Researcher: The target is a STAS domain-containing protein, and the binder is a nanobody, numbered sequentially rather than by an antibody scheme.

Target sequence: MSQASLREGAAGELQLAGVLDYSSGPALREQGGRLIRASQAAELVVDCSAVERSSSVGISLLLAFIRDARKAGKVLSVRALPDDMREIAKVSSLLEILPLQE

Starting nanobody: QVQLVETGGGLVQTGGSLRLSCKASGRTSIILVYGWFRQAPGKERDFVAKIRKRGGRTTYADSVKGRFTISRDNASNMVYLLMNNLKPEDTAVYYCAASVWGFFDDTEPEDYYYWGQGTQVTVSS

Predicted complex (target, then binder):
Amino acid sequence: MSQASLREGAAGELQLAGVLDYSSGPALREQGGRLIRASQAAELVVDCSAVERSSSVGISLLLAFIRDARKAGKVLSVRALPDDMREIAKVSSLLEILPLQE
Amino acid sequence: QVQLVETGGGLVQTGGSLRLSCKASGRTSIILVYGWFRQAPGKERDFVAKIRKRGGRTTYADSVKGRFTISRDNASNMVYLLMNNLKPEDTAVYYCAASVWGFFDDTEPEDYYYWGQGTQVTVSS
Repeated sequence: MSQASLREGAAGELQLAGVLDYSSGPALREQGGRLIRASQAAELVVDCSAVERSSSVGISLLLAFIRDARKAGKVLSVRALPDDMREIAKVSSLLEILPLQE
Repeated sequence: QVQLVETGGGLVQTGGSLRLSCKASGRTSIILVYGWFRQAPGKERDFVAKIRKRGGRTTYADSVKGRFTISRDNASNMVYLLMNNLKPEDTAVYYCAASVWGFFDDTEPEDYYYWGQGTQVTVSS
């Protein structure tokens, strides 16, 4: 089981990976805030292609990152949202407020 | 990443009608709300109308309710503003705008990240 992580690769491209749950959530939220504020890019994307599993914590993280980006005058969108995260967003009526790429 | 281009502005007499169009291109999948704003000379940009991409819910400024209709065509990524019963007070540059932040009221210019260049509407007496 991979450790959860969030890192900026190419400028503005944040990769979210691993298992997103209660144990990994707090650290990822803090790290996301730092990366978003520090990034040289004004338009950011969180790539979820390496997420293995997610609870509702994953959606909460994405919403927090979007809020942090807005506070910093930046745009943050989401790429490759996994099926389990998509289903959680759908049943919670949150899918319509996620800025999803493709 | 997203471009908005307005067309359809022009000169029209009081009581007339005009339809503005806005073509959205680029990474439009991230857009959550489209809006129209207008700016008269020496004034700030004022909210006119918005339409949510999902569900199609519309909201209008009080000054245009009953006269203006916002609509969109999902297949062509077009957003429209049909303006009927135009008045001289409607004279302004009209801007198409797009929001990517889904938890705001979306009636203030600060709620919109992407903007078109604007199209002039002039209503003569």

Where do they meet?

Modeller: The site spans the target's helix at I66, R67 and R70, strand residues E43, V75 and S77, and the loop from E96 to E102. All structures and outcomes here are computed, with no experimental check.

Researcher: The first step is I30->R in the nanobody's CDR1, where isoleucine rests against target S77, P99 and Q101. Is predicted binding up, down or flat?

Modeller: Down sharply, with no reliable bound pose. A long, charged side chain probably suits this spot less well than a compact hydrophobic one. The starting design remains the incumbent, the best so far.

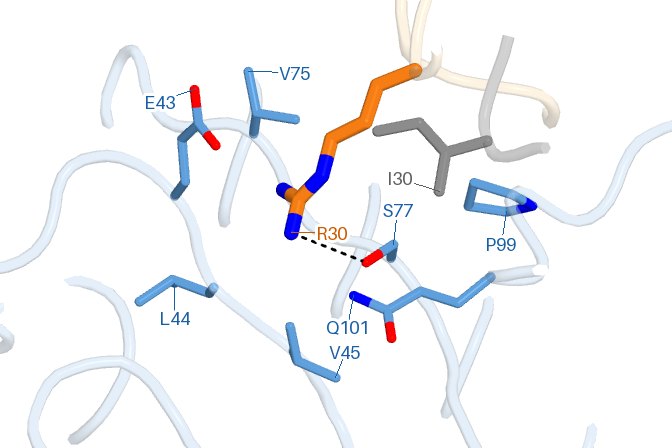
I30->R is shown with the old side chain gray, the new one orange, and target residues including S77, P99 and Q101 blue. The close-ups each come from a single predicted structure, whose polar contacts are dashed; the text goes by what most predictions agree on, which may be fewer bonds.

Researcher: W101->E and E110->Q come together in CDR3. The tryptophan lies against target R70 and hydrogen-bonds to the target's K74 backbone, while E110 grazes R70. Is the prediction affinity-enhancing, affinity-reducing or neutral?

Modeller: Strongly affinity-reducing, as modelled, and the pose becomes uncertain. Losing the tryptophan's broad ring is a plausible cause, but the two effects cannot be separated.

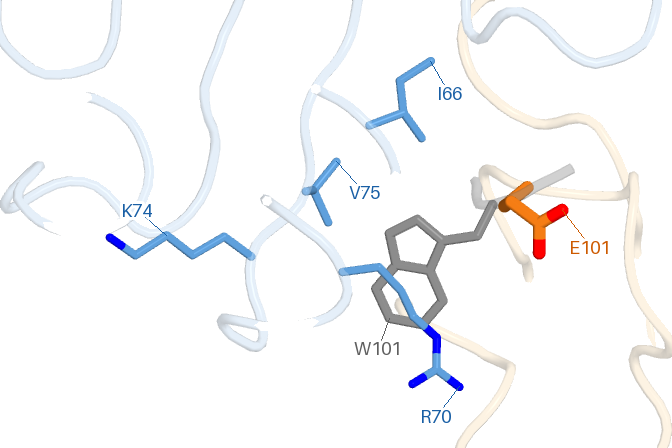
W101->E is overlaid on the incumbent's pose beside target I66, R70, K74 and V75.

Researcher: Would I30->M with F104->D be expected to help or hurt? I30 contacts target S77, P99 and Q101, and F104 in CDR3 leans on target R70.

Modeller: Hurt badly, in the prediction. No dependable pose emerges, so nothing supports a salt bridge from the aspartate to R70. Either mutation could disrupt nonpolar packing.

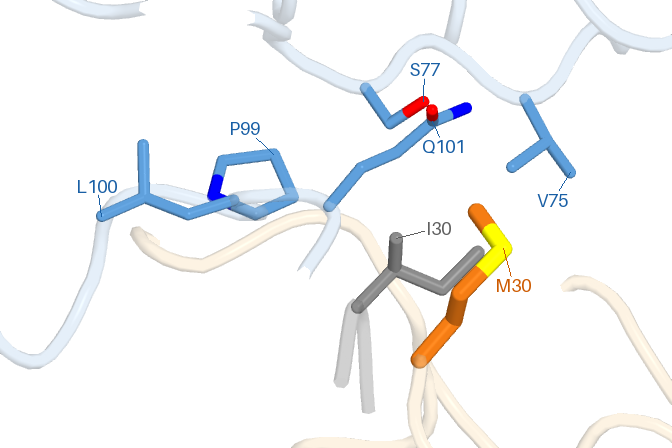
I30->M appears with target S77, P99 and Q101.

Researcher: Take R52->T in CDR2 with Y113->N in CDR3. R52 brushes target E96 and I97, and Y113 lies against target E43 and V75. Up, down or flat?

Modeller: Predicted binding is far down, and the new contacts are unclear. Asparagine may cover too little of the strands, though removing the arginine could also matter.

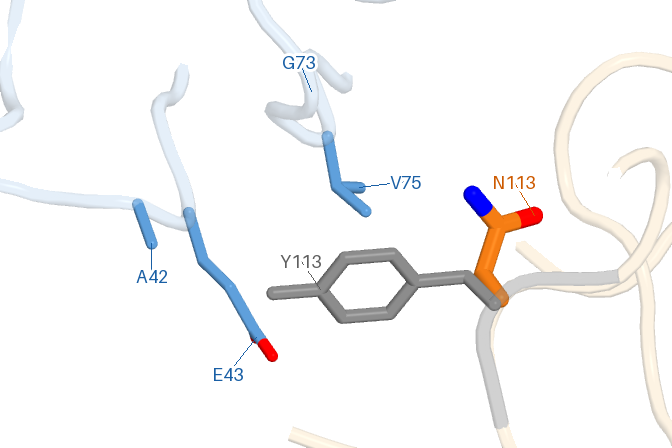
Y113->N is superimposed on the incumbent's pose near target E43 and V75.

Researcher: How would you classify I30->L, which swaps the isoleucine beside target S77, P99 and Q101 for its isomer?

Modeller: Strongly affinity-reducing in the prediction, with no trustworthy pose. Size and hydrophobicity hardly change, which suggests that shape matters: isoleucine branches closer to the backbone than leucine.

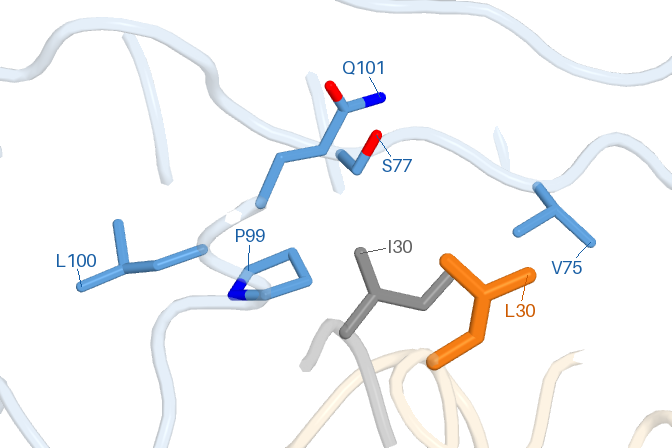
I30->L is drawn among target V75, S77, P99 and Q101.

Researcher: Would E110->L help or hurt? This CDR3 glutamate only skims target R70.

Modeller: It is predicted to hurt, leaving the nanobody's placement uncertain. Opposite charges attract without tight contact, so leucine may forfeit a useful pull toward R70.

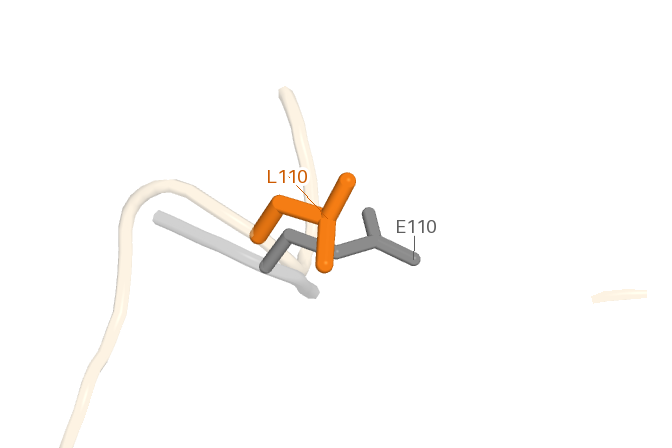
E110->L is shown with no target residue near enough to draw.

Researcher: I30->Y puts a ring in place of the isoleucine touching target S77, P99 and Q101. Does binding go up, go down or stay flat?

Modeller: Down, as computed, and without a settled pose. The loss is smaller than with leucine or arginine, so bulk alone cannot explain the pattern. Isoleucine's particular fit seems preferred.

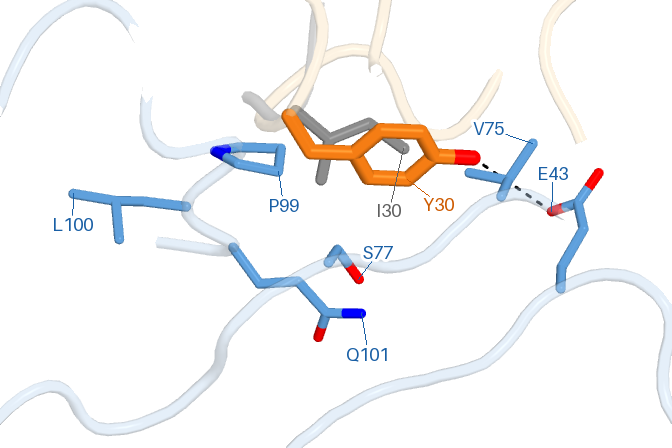
I30->Y is seen alongside target S77, P99 and Q101.

Researcher: Classify Y113->L, which replaces the ring lying against target E43 and V75.

Modeller: Affinity-reducing by a large predicted margin, with no reliable view of the leucine's contacts. Hydrophobicity alone appears insufficient, and the strands may need tyrosine's flat face or reach. The starting design is still the incumbent.

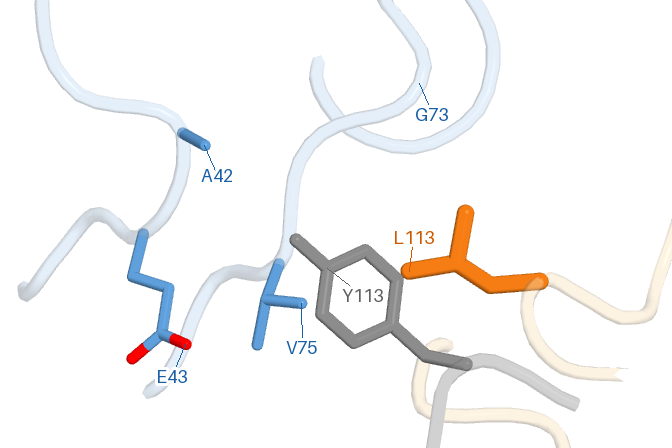
Y113->L appears beside target A42, E43, G73 and V75.

Researcher: Would F104->L help or hurt, given that the phenylalanine leans on target R70?

Modeller: Help greatly, according to the prediction. Leucine also rests against R70, so the contacts alone do not explain the gain. A smaller aliphatic group may fit the arginine's hydrocarbon stem more comfortably. F104->L is carried forward.

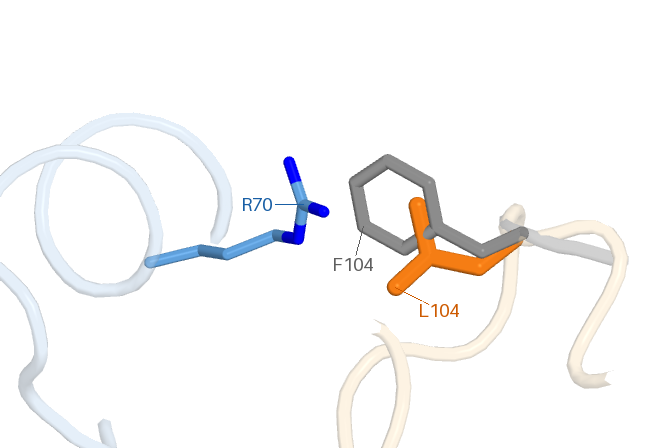
F104->L is shown next to target R70.

Researcher: On that incumbent, Y112->F removes a hydroxyl from a CDR3 residue with no consistent target contact. Up, down or flat?

Modeller: Predicted binding is down. Phenylalanine makes no steady contact either, but the nanobody loses a backbone hydrogen bond from its Q1 to target E43, and L104 loses its packing against target R70. The hydroxyl may help position CDR3 indirectly. Tyrosine stays.

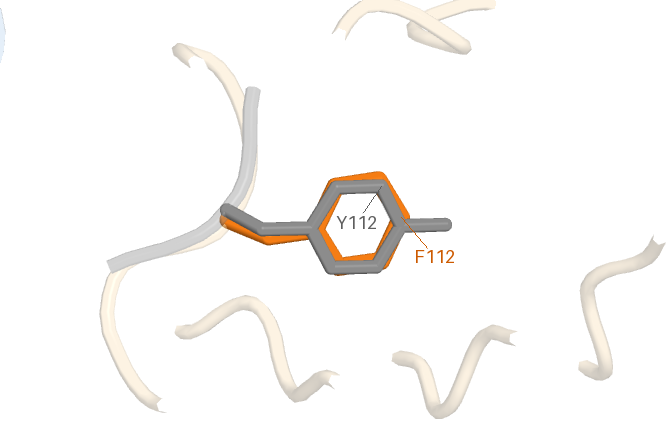
Y112->F is pictured with no target residue within drawing range.

Researcher: How does R54->H classify? This CDR2 arginine sits against target E96.

Modeller: Affinity-enhancing, as modelled. Histidine keeps the contact with E96, leaving the cause unclear. The arginine shows no salt bridge there, so a compact ring may offer similar packing with less flexibility to lose. R54->H joins F104->L in the incumbent.

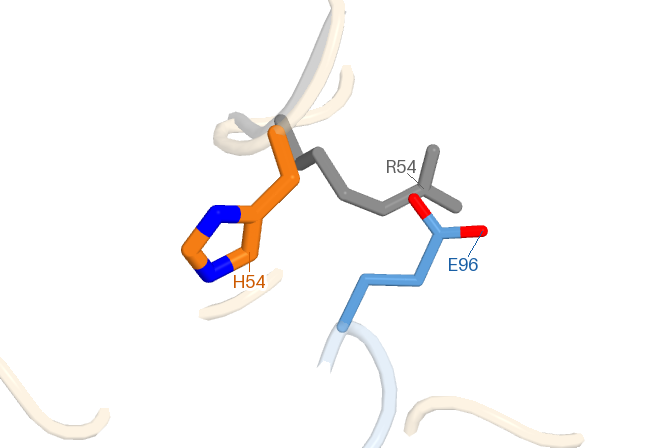
R54->H is drawn beside target E96.

Researcher: Would S29->L help or hurt? This CDR1 serine hydrogen-bonds to the backbone of target L100 and E102, and also nestles against E102.

Modeller: Hurt severely, in the prediction, with no credible bound arrangement. Leucine's side chain cannot form hydrogen bonds and may crowd the end of the target chain. Serine stays.

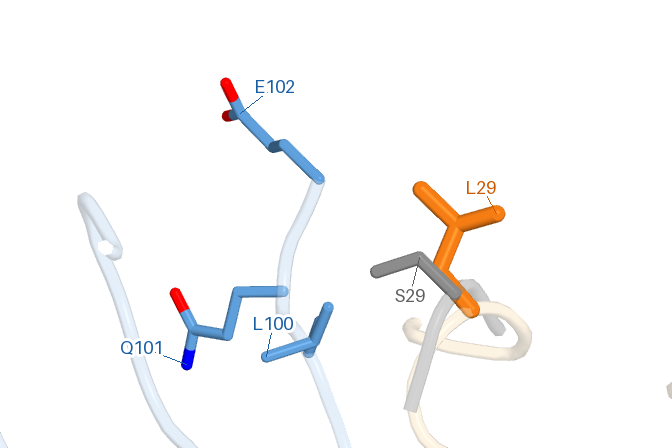
S29->L appears with target L100, Q101 and E102.

Researcher: S29->M replaces that same hydrogen-bonding serine, together with G102->F in CDR3, where glycine just reaches target I97. Up, down or flat?

Modeller: Computed binding is far down, and the pose is unresolved. Methionine probably sacrifices the serine's bonds, while phenylalanine could clash or restrict the loop's bend. Neither can be blamed alone.

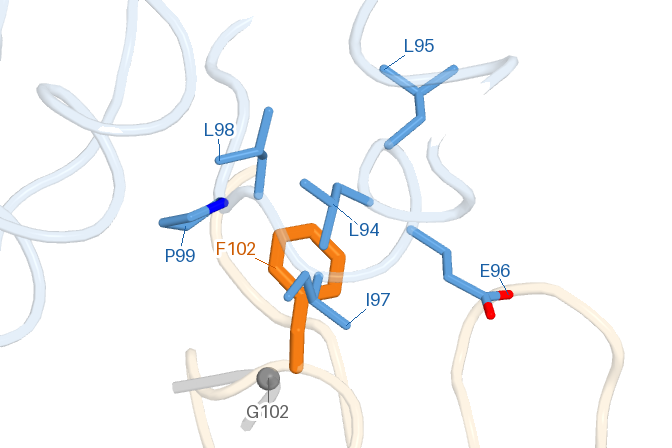
G102->F is overlaid on the incumbent's pose near target E96, I97, L98 and P99.

Researcher: Classify R27->H with I31->L, both in CDR1. R27 lies against target Q101 and hydrogen-bonds to it, while I31 has no lasting target contact.

Modeller: Predicted to be affinity-enhancing. Neither new residue touches the target steadily, but nanobody V100 gains contact with target P99, and nanobody F103 with target R70. The loops may settle differently, though neither mutation can take sole credit. Both enter the incumbent.

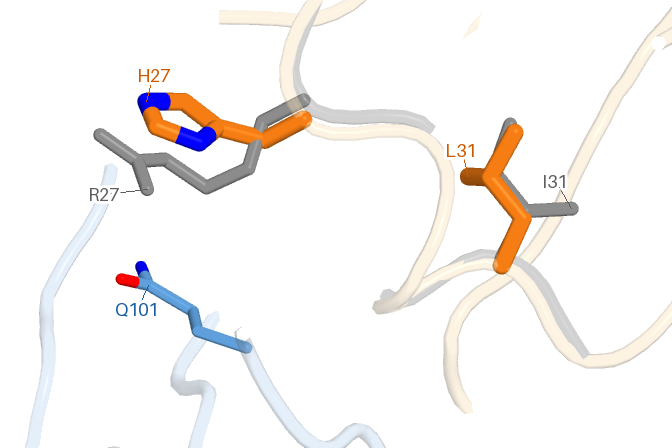
R27->H and I31->L are shown with target Q101.

Researcher: Would S29->N with V100->A help or hurt? The serine bonds to the backbone of target L100 and E102, and the CDR3 valine contacts target V75 and P99.

Modeller: The pair is expected to hurt. Both new residues only graze those partners, although nanobody W101 picks up a hydrogen bond to the target's K74 backbone and contact with V75. Asparagine may have unsuitable bonding geometry, and alanine may be too short. Neither is kept.

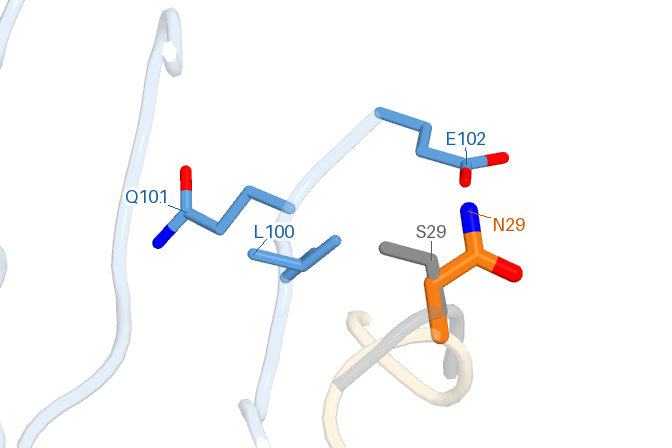
S29->N is seen beside target L100, Q101 and E102.

Researcher: L104->A trims the leucine resting against target R70. Up, down or flat?

Modeller: Down, as predicted. Alanine holds no steady target contact, probably because it cannot reach R70. Since leucine also outranks phenylalanine, a medium-sized nonpolar side chain seems to fit best. Leucine stays.

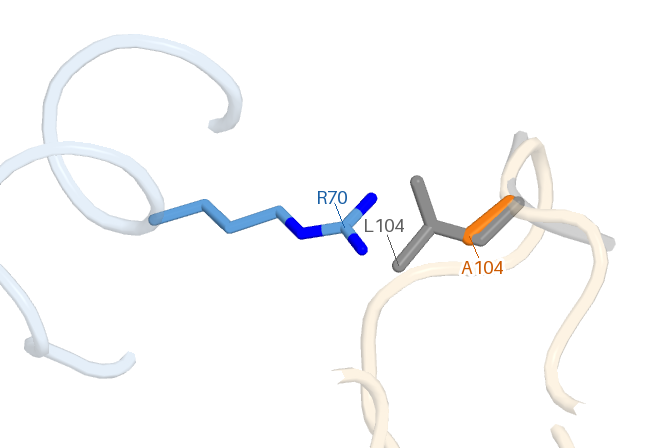
L104->A is drawn next to target R70.

Researcher: Which design is best overall?

Modeller: The one carrying R27->H, I31->L, R54->H and F104->L. Its predicted binding is far better than the starting design's, and its interface is modelled with confidence.

Final nanobody: QVQLVETGGGLVQTGGSLRLSCKASGHTSILLVYGWFRQAPGKERDFVAKIRKHGGRTTYADSVKGRFTISRDNASNMVYLLMNNLKPEDTAVYYCAASVWGFLDDTEPEDYYYWGQGTQVTVSS

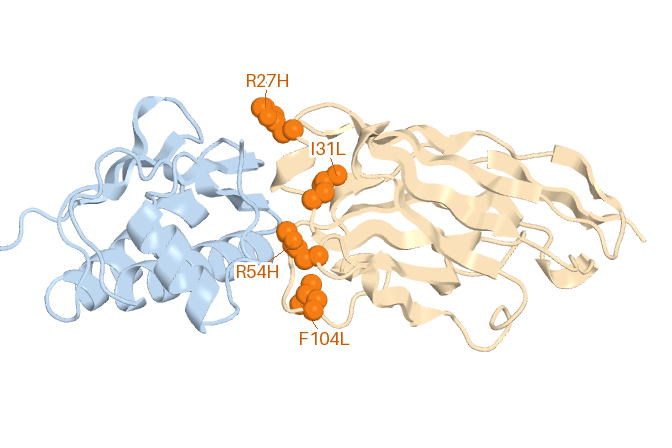
The whole final complex shows the target in pale blue and the binder in pale orange, with side chains that differ from the start as orange spheres.

Researcher: What does this target want from a binder?

Modeller: The predictions favor surrounding target R70 with aromatic W101 and F103, a medium aliphatic L104 and a salt bridge from D111, with acidic E110 nearby. F103 also covers target I66 and R67. At the strands, they favor tyrosines: Y113 against target E43 and V75, and Y114 hydrogen-bonded to E43. The case for F103, D111 and Y114 rests on contacts alone.

Along the target's terminal loop, they favor a small, polar S29 bonding to the backbone, branched hydrophobic I30, L32 and V100 around target P99, and a compact H54 against target E96.

They disfavor enlarging nanobody S29, replacing I30 even with leucine, trading the Y113 ring for leucine, and shrinking L104 to alanine. They also favor keeping the hydroxyl of Y112, which appears to matter despite making no steady contact with the target.